The surface this antibody Fv covers on its target, a PBP superfamily domain-containing protein, is a patch of helices and loops where several arginines surround a short hydrophobic and aromatic stretch. All structures and outcomes here are computed predictions, judged at the binding interface, and none is measured.

Target sequence: MLAVVLWCCTVKSAAASTVVVNNSVVLDKLTSAQLRSIFTMRQIQWPDGSPIYVVVLPDDSAEHQRFSREQLRLFPYQLTNIWDRQSFSGTASRPWLAKDQAHMMELLRTTPGSIGYVEQYQADPAVKEVRIE

Starting Fv: VH: QVQLQQPGAELVKPGASVKLSCKASGYTFTSYVMNWVKQRPGQGLEWIGNIFPEDGDTNYNERFKSKATLTVDTSSSTAYMQLSSLTSDDSAVYYCARNDDELLAMAYWGQGTLVTVSA VL: EIVMTQAAPSVPVTPGESVSISCRSSKSLVTSGGEGPLYWFLQRPGQSPQLLIYRYSDRYSGVPDRFSGSGSGTAFTLRISRVEAEDVGVYYCLQDMEEPYTFGAGTKLELK

Predicted structure:
């Protein structure tokens, strides 16, 4: 009896990704299409011509899986396939890899032009949240 | 509610081109990848490629890269596939197919367009 | 290119029997995230394909529980318990792990 009730209570939890950029990035919002273009490395420059530095978490991390599926509308393996294709063709470099969310925030704080994502975002003056529309 | 409407048939001459349409309704057209699939009579299914309607980015099966051109018209919520330099090998049913909300491959299919290439 | 092999082109069946349809991939379909890029489709005569199974074994919405999928790595099976007349058609496996996405050649389920 109680096990069935506890099972139902654990199903509803959801974590939302927050897209975060270094403060040097001028914009504060992106469309879903722009976000996908950036993270698939099809867009490699900000509007002012400065380079975009994309930072991602490991493929098997729960945070990356949620971000890729919910925000990019791609399975992580599909996103990796896109990166591999573009890297081999010389069109773009692969994203930088952060080992965890603390490392993600450190890279975002210290790298002008960088973009990444975290869950449970805490405000930091070196970075800013980007709203996805 | 999700619907992908395709014309039932196209009769075309060898050497010509044809542009097949797939009109989407019941969802936000730009939010989902559209796939195209070929099925020759009595044969299996072949993935031709797909297109991201938001930006027009395409991925092709190399076998179809010189045959098929995928485009979209977001104002009419319509995906297109142009087939060029038609031969009898191009006689087939062509489907459009959309992934679902959970990214599952080709969960929604059009009815297919039968292309017949005849002298 | 990943080749998907369905060795049996057809399987005859009597209604009420159970059958299994096999599919093999030329490359392991394991992903680091456990997404399971293996699908099963049914195409009934005169109809478009319809999605039955995703992620090796998960039934799509509205698919009866007499359809079940199993397998991992390079070998996959679709099992249909208590076959009904409406189950007649061609069954295809699909992988979407790598482009080009590829289907097996299909296995036709026929009534005896």
């Amino acid at each position: 009896m109680l096990a069935v009730v506890l099972w139902c209570c654990t199903v509803k939890s959801a974590a939302a990704s927050t897209v975060v950029v270094n403060n040097s990035v001028v914009l504060d919002k992106l469309t879903s299409a722009q976000l996908r273009s950036i993270f698939t490395m099809r867009q490699i420059q900000w509007p002012d011509g400065s380079p975009i530095y994309v930072v991602v978490l490991p493929d098997d991390s729960a945070e990356h899986q949620r971000f890729s599926r919910e925000q990019l509308r791609l399975f992580p393996y599909q996103l990796t396939n896109i990166w591999d294709r573009q890297s081999f063709s010389g069109t773009a470099s692969r994203p930088w890899l952060a080992k965890d969310q603390a490392h993600m925030m450190e890279l975002l704080r210290t790298t002008p032009g960088s973009i990444g994502y975290v869950e449970q975002y805490q405000a930091d003056p070196a970075v800013k949240e980007v709203r996805i529309e | 509610q999700v619907q992908l409407q395709q014309p039932g048939a196209e009769l075309v001459k060898p050497g010509a081109s044809v542009k097949l349409s797939c009109k989407a309704s019941g969802y936000t057209f730009t939010s989902y990848v559209m796939n195209w699939v070929k099925q020759r009579p009595g044969q299996g299914l072949e993935w031709i490629g797909n297109i991201f309607p938001e930006d027009g980015d395409t991925n092709y099966n190399e076998r179809f890269k010189s045959k098929a051109t995928l485009t979209v018209d977001t104002s009419s919520s319509t995906a297109y596939m142009q087939l060029s330099s038609l031969t009898s090998d191009d006689s087939a049913v062509y489907y459009c197919a959309r992934n679902d909300d959970e990214l599952l491959a080709m969960a929604y299919w059009g009815q297919g367009t039968l292309v017949t290439v005849s002298a | 290119e990943i080749v998907m092999t369905q060795a049996a082109p057809s399987v005859p069946v009597t209604p009420g029997e159970s059958v299994s349809i096999s599919c093999r991939s030329s490359k392991s379909l394991v992903t680091s995230g456990g997404e399971g890029p293996l699908y099963w489709f049914l195409q009934r005569p005169g109809q478009s394909p319809q999605l039955l199974i995703y992620r090796y074994s998960d039934r799509y919405s509205g698919v009866p529980d007499r359809f079940s999928g199993s397998g991992s790595g390079t070998a996959f099976t679709l099992r249909i318990s208590r076959v009904e007349a409406e189950d007649v058609g061609v069954y295809y496996c699909l992988q979407d792990m790598e482009e080009p996405y590829t289907f097996g050649a299909g296995t036709k389920l026929e009534l005896k």

HC and LC mark the binder's heavy and light chains, numbered sequentially rather than by an antibody scheme. Residues without a chain label belong to the target. At the start, acidic side chains in CDR-H2 pair with Arg36 and Arg42, CDR-H3 lies against Leu74 and Phe75, and CDR-L1 and CDR-L3 gather around Tyr77.

The first variant is LC p.Tyr39Arg/p.Tyr101Phe. LC Tyr39 in CDR-L1 grazes Phe75 and Tyr77, while LC Tyr101 in CDR-L3 just reaches Gln78. Scoring of the modelled pair against the target places it below the running best, here the starting design. No reliable pose emerges, and this variant alone cannot tell us which substitution is responsible.

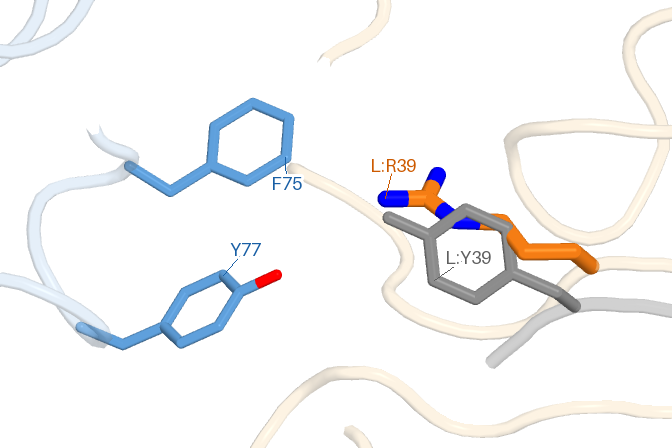
LC p.Tyr39Arg is shown beside Phe75 and Tyr77, with the old side chain gray, the new one orange and target residues blue. Dashes in these pictures mark polar contacts in a single prediction; the text counts only contacts that most of the models share.

Next, HC p.Leu103Glu/LC p.Asp96Glu changes a CDR-H3 leucine resting against Arg69, Arg73, Leu74 and Phe75, and a CDR-L3 aspartate that touches and hydrogen-bonds to Tyr77. The predicted binding is greatly weakened relative to the running best. The Fv cannot be placed with confidence. A carboxylate may be costly to bury beside Leu74 and Phe75, or the longer LC side chain may spoil the hydrogen bond.

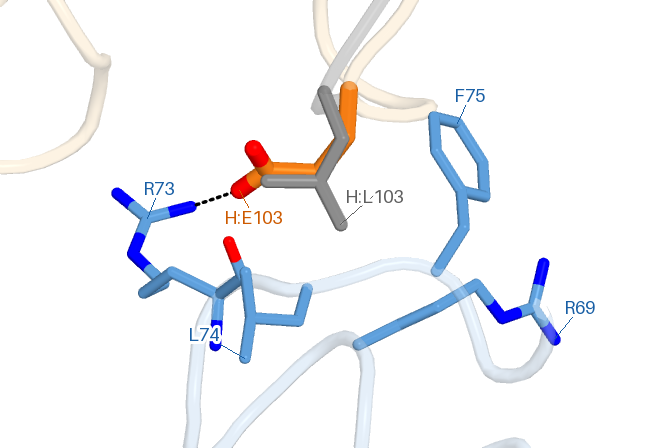
HC p.Leu103Glu is shown with target Arg69, Arg73, Leu74 and Phe75.

HC p.Asp101Glu lengthens a CDR-H3 residue that makes a backbone hydrogen bond with Arg73. What this is predicted to do to binding is strengthen it, so the variant becomes the running best. HC Glu101 makes the same backbone bond, which leaves the gain unexplained by the contacts.

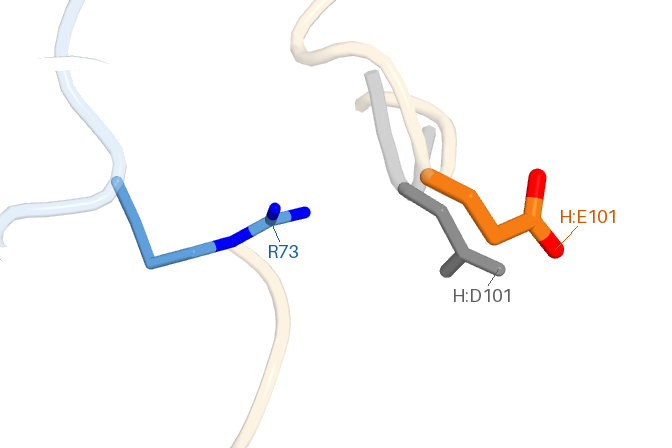
HC p.Asp101Glu appears next to target Arg73.

HC p.Asp57Asn neutralizes a CDR-H2 residue that leans on Arg42 and forms a salt bridge with it. Put simply, the binder is expected to stick about as before, and the substitution is not kept. Asparagine retains the packing and loses the salt bridge, suggesting that this charge pair adds little in this background.

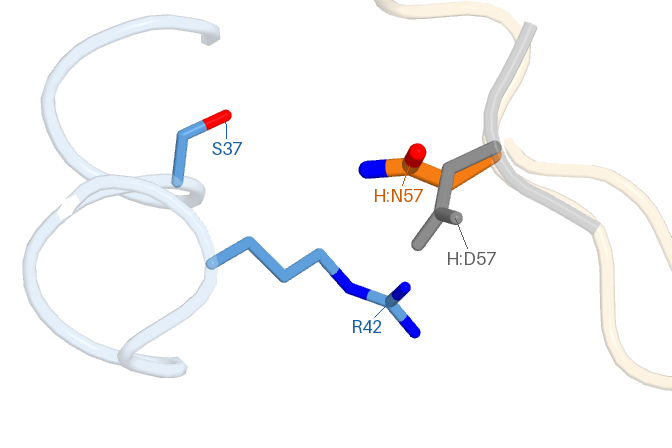
HC p.Asp57Asn is drawn with target Ser37 and Arg42.

HC p.Leu103Ala trims the leucine lying against Arg69, Arg73, Leu74 and Phe75 to a methyl group. Scoring places the model roughly level with the running best, which keeps its leucine. The alanine has no consistent target contact, and the Fv adopts a different pose. The tie therefore does not show that leucine is dispensable in the original arrangement.

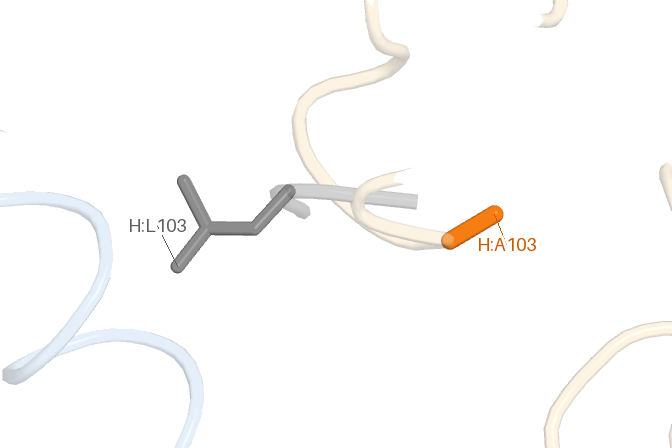
HC p.Leu103Ala is shown with the old binder laid onto the new pose and no target residue near enough to draw.

In HC p.Glu54His/LC p.Glu98Gln/LC p.Tyr101Ser, the outgoing CDR-H2 glutamate contacts Ala33 and pairs with Arg36, while the two CDR-L3 residues skim Asn81 and Gln78, respectively. The computed call is much weaker binding than the running best. There is no trustworthy pose to inspect. Removing two acids from a binder facing so many arginines is a plausible cause, though losing the tyrosine ring could also matter.

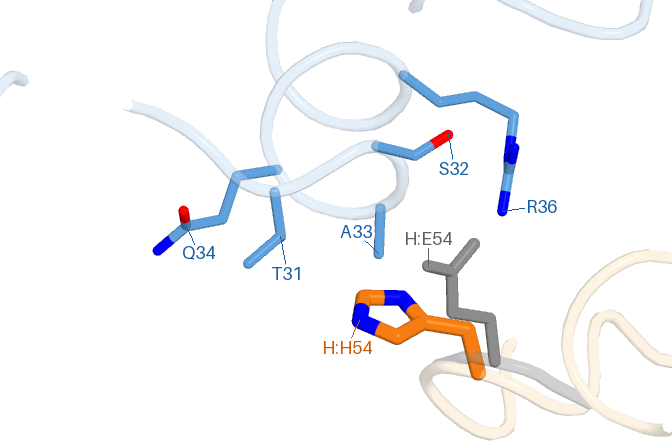
HC p.Glu54His is laid onto the earlier design's pose, near target Ser32, Ala33 and Arg36.

HC p.Asp57Ser/LC p.Asp96Phe/LC p.Tyr101Arg replaces a salt-bridge partner of Arg42, a hydrogen-bond partner of Tyr77 and a glancing contact with Gln78. What the trio does to predicted binding is weaken it severely, and no dependable pose results. Since neutralizing HC Asp57 is tolerated, suspicion leans toward the light chain, where phenylalanine cannot keep the hydrogen bond and arginine adds positive charge.

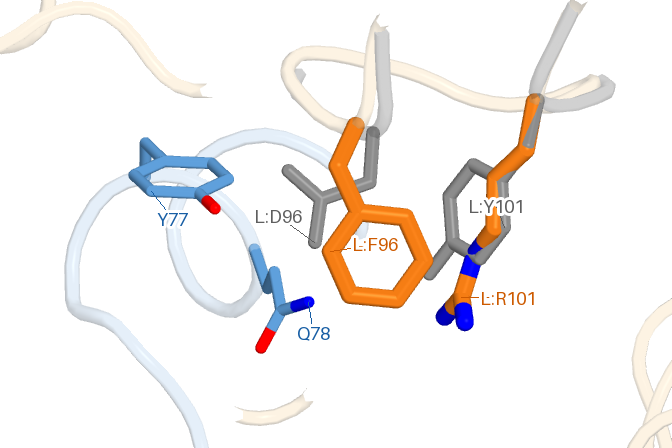
LC p.Asp96Phe/p.Tyr101Arg is overlaid on the earlier design's pose, with target Tyr77 and Gln78.

HC p.Phe52Trp/LC p.Glu35Ile alters a CDR-H2 ring that sits on Arg36 and Leu74, and a CDR-L1 side chain running along Phe75, Pro76 and Tyr77. In short, the binder is predicted to stick more tightly, and both substitutions enter the running best. Tryptophan keeps the old contacts and also reaches Arg73, while isoleucine covers the same residues as glutamate. Elsewhere, LC Asp96 gains hydrogen bonding to Gln78, including through the backbone. The larger ring may offer the arginines more surface to lie against, but neither substitution is tested alone.

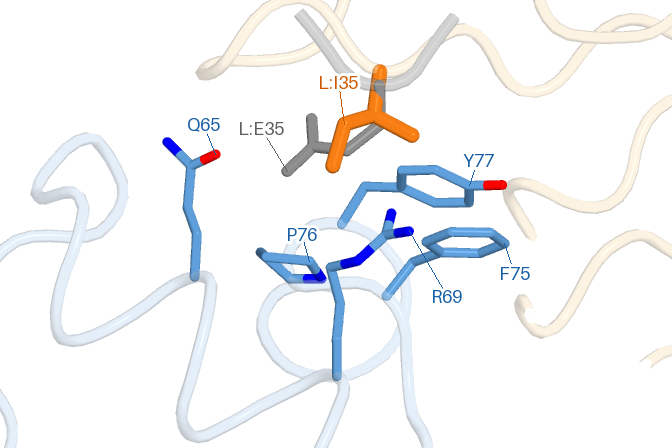
LC p.Glu35Ile is shown among target Gln65, Arg69, Phe75, Pro76 and Tyr77.

LC p.Met97Trp/p.Glu98Tyr puts aromatics at neighboring CDR-L3 positions that now rest against Tyr77 and Asn81, respectively. Scoring of the prediction puts it far below the running best. The pose is uncertain, so crowding by the two large rings is only a reasonable guess.

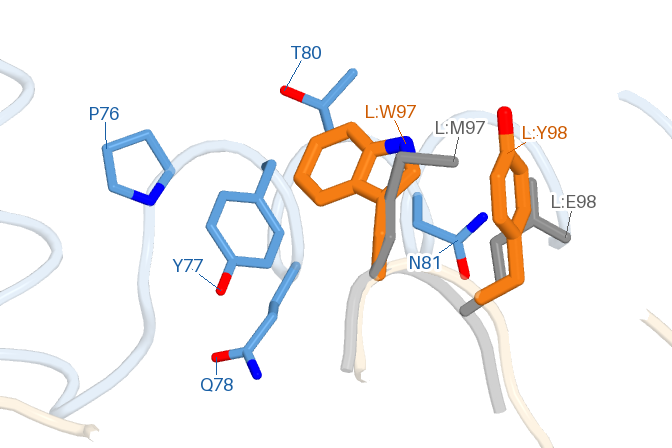
LC p.Met97Trp/p.Glu98Tyr is laid onto the earlier design's pose, beside target Tyr77, Gln78 and Asn81.

HC p.Tyr32Phe/HC p.Leu103Thr/LC p.Ile35Gly involves a CDR-H1 tyrosine brushing Arg73, the leucine on Arg69 and Arg73 through Phe75, and the isoleucine on Phe75 through Tyr77. Modelled binding comes out weakened relative to the running best. HC Phe32 still brushes Arg73, but threonine and glycine keep only faint contacts. LC Asp96 loses its backbone bond with Gln78, and LC Met97 comes off Tyr77. HC Glu101 and HC Glu102 gain backbone bonds with Arg69, and HC Leu104 meets Arg73, which apparently does not repay the lost packing.

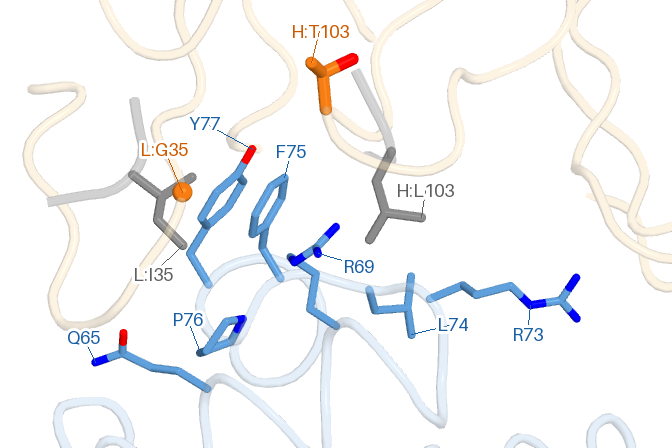
LC p.Ile35Gly/HC p.Leu103Thr is drawn with target Gln65, Arg69 and Arg73 through Tyr77.

With HC p.Ser31Asp/p.Asp57Glu/p.Leu104Lys, the old CDR-H1 serine lightly touches Arg73, the aspartate pairs with Arg42, and the CDR-H3 leucine grazes Phe75. The predicted effect on binding is to strengthen it, and all three are carried forward. HC Asp31 makes a backbone hydrogen bond with Arg73, HC Glu57 lies against Arg42 while keeping the salt bridge, and HC Lys104 remains peripheral. Closer engagement of the two arginines is a likely reason, although the credit cannot be divided.

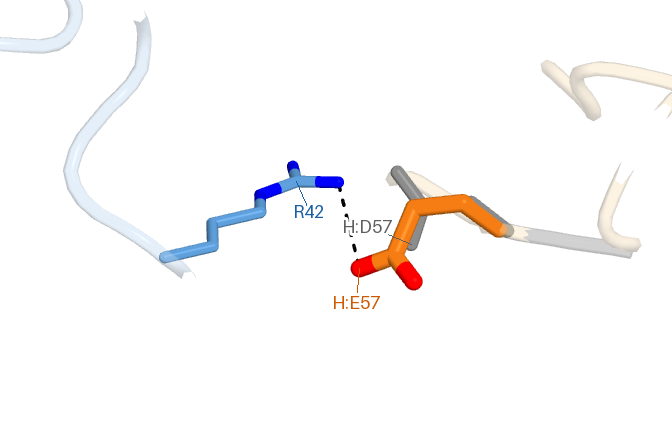
HC p.Asp57Glu appears beside target Arg42.

HC p.Leu103Val/LC p.Gly33Gln/LC p.Met97Phe changes the leucine on the Leu74 and Phe75 patch, a CDR-L1 glycine just within reach of Asp60 and Gln65, and the methionine on Tyr77. Put simply, this binder is expected to stick far less tightly than the running best. No convincing pose is found. Shorter reach from valine, added bulk at the glycine and a rigid ring beside Tyr77 are all possible causes.

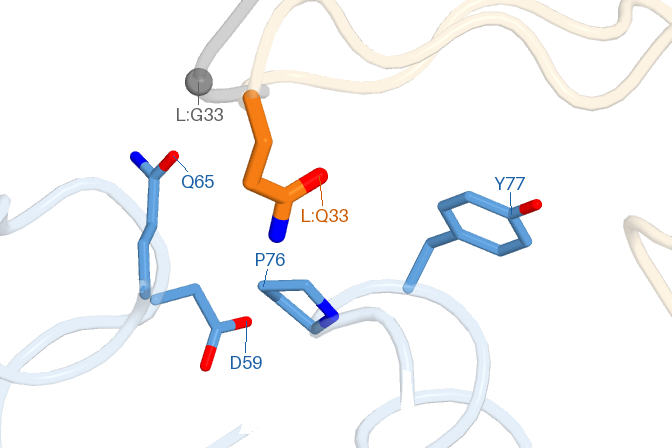
LC p.Gly33Gln is shown with target Asp59, Gln65, Pro76 and Tyr77.

LC p.Tyr101Phe, now on its own, removes the hydroxyl from the ring that skims Gln78. Scoring against the target places its predicted binding about level with the running best, so tyrosine stays. Phenylalanine makes the same marginal contact, implying that the hydroxyl contributes little.

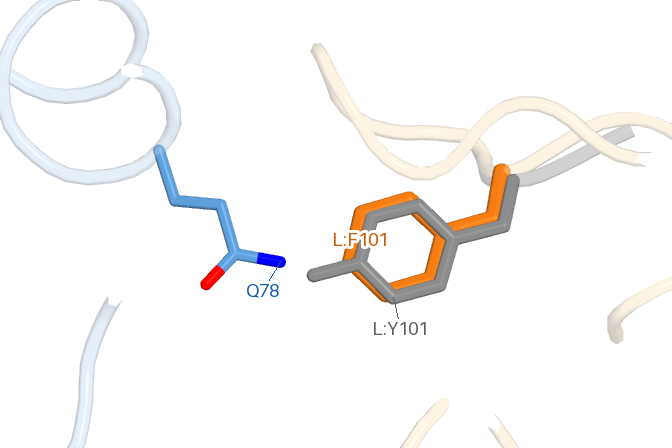
LC p.Tyr101Phe is drawn next to target Gln78.

LC p.Pro37Asn replaces a CDR-L1 proline that sits against Tyr77. The computed binding call is greatly weakened relative to the running best, with no reliable pose. Proline both restrains a loop and offers a nonpolar face to an aromatic ring, so asparagine probably sacrifices one or both benefits.

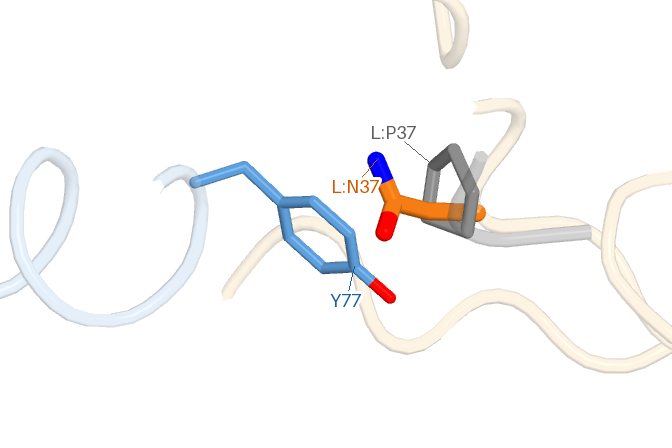
LC p.Pro37Asn is laid onto the earlier design's pose beside target Tyr77.

LC p.Tyr39Arg, also on its own, revisits the tyrosine at the edge of Phe75 and Tyr77. What it does to modelled binding is weaken it sharply, leaving the Fv without a credible placement. Despite its slight contact, the ring may support the surrounding loops, or a positive charge may be unwelcome here. This also makes arginine the likelier cause of the first variant's decline.

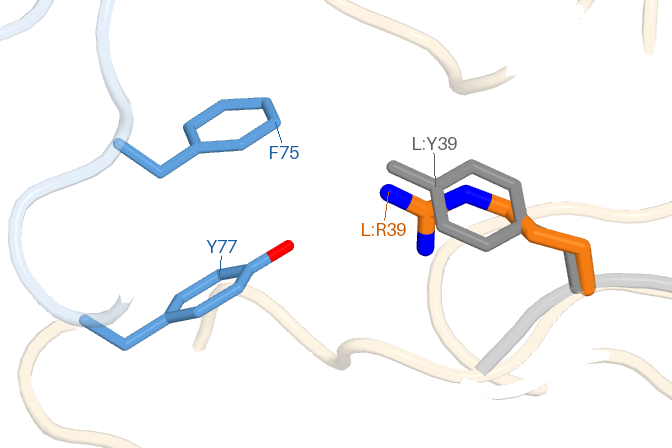
LC p.Tyr39Arg appears with target Phe75 and Tyr77.

HC p.Asp31Gly/HC p.Glu54Asp/LC p.Ile35Glu acts on three loops. Beforehand, HC Asp31 has its backbone bond with Arg73, HC Glu54 touches Ser32 and Ala33 and hydrogen-bonds to the Ala33 backbone, and LC Ile35 covers Phe75 through Tyr77. Simply put, the binder is predicted to hold on more tightly and becomes the running best. HC Gly31 only grazes Arg73, but HC Asp54 stays on Ala33 and forms a salt bridge with Arg36, as HC Asp55 and HC Glu57 now do too. The restored LC Glu35 pairs with Arg69 while touching Phe75 and Tyr77. The added charge pairing plausibly outweighs the lost hydrogen bonds, though no single substitution is isolated.

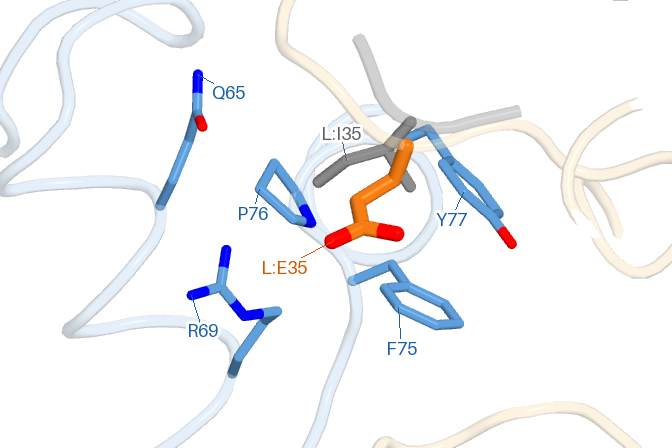
LC p.Ile35Glu is shown among target Gln65, Arg69, Phe75, Pro76 and Tyr77.

That variant is the overall best, with a confidently modelled interface and predicted binding far better than at the start. Its net changes are HC p.Ser31Gly/p.Phe52Trp/p.Glu54Asp/p.Asp57Glu/p.Asp101Glu/p.Leu104Lys, and the light chain is back to its original sequence.

Final Fv: VH: QVQLQQPGAELVKPGASVKLSCKASGYTFTGYVMNWVKQRPGQGLEWIGNIWPDDGETNYNERFKSKATLTVDTSSSTAYMQLSSLTSDDSAVYYCARNDEELKAMAYWGQGTLVTVSA VL: EIVMTQAAPSVPVTPGESVSISCRSSKSLVTSGGEGPLYWFLQRPGQSPQLLIYRYSDRYSGVPDRFSGSGSGTAFTLRISRVEAEDVGVYYCLQDMEEPYTFGAGTKLELK

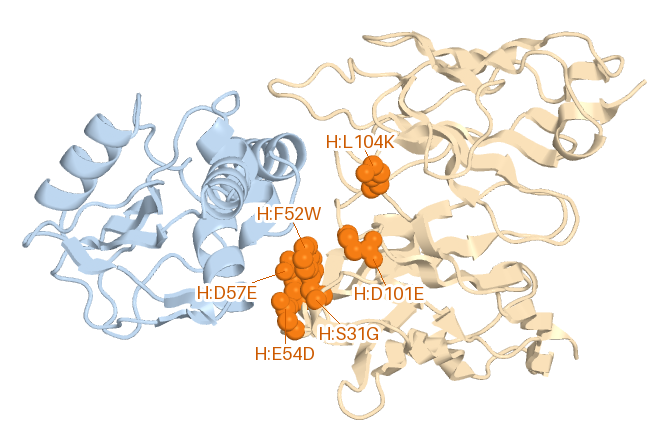
The whole final complex shows the target in pale blue and the binder in pale orange, with side chains that differ from the start as orange spheres.

For this target, the predictions favor acids facing the arginines and well-fitted nonpolar side chains over Leu74, Phe75 and Tyr77. HC Asp54, HC Asp55 and HC Glu57 form an acidic cluster around Arg36 and Arg42, and LC Glu35 pairs with Arg69. Not every salt bridge is equally valuable, as the neutral result of HC p.Asp57Asn suggests. Glutamate is also preferred to aspartate at HC position 101, for unclear reasons.

The favored packing comes from a large aromatic at HC position 52, spanning Arg36, Arg73 and Leu74, and from HC Leu103 on Leu74 and Phe75. Alanine matches that leucine only in a different pose, and its other replacements appear only in combinations that fare worse. Around Tyr77, the models favor keeping LC Thr31, LC Pro37 and LC Met97 for packing, with LC Asp96 hydrogen-bonding to Tyr77 and Gln78, and LC Glu98 resting on Asn81.

The clearest things to avoid are LC p.Pro37Asn and LC p.Tyr39Arg, each predicted to be very damaging alone. Adding aromatic bulk at LC positions 96 to 98 also looks unfavorable, although that evidence comes entirely from combined substitutions.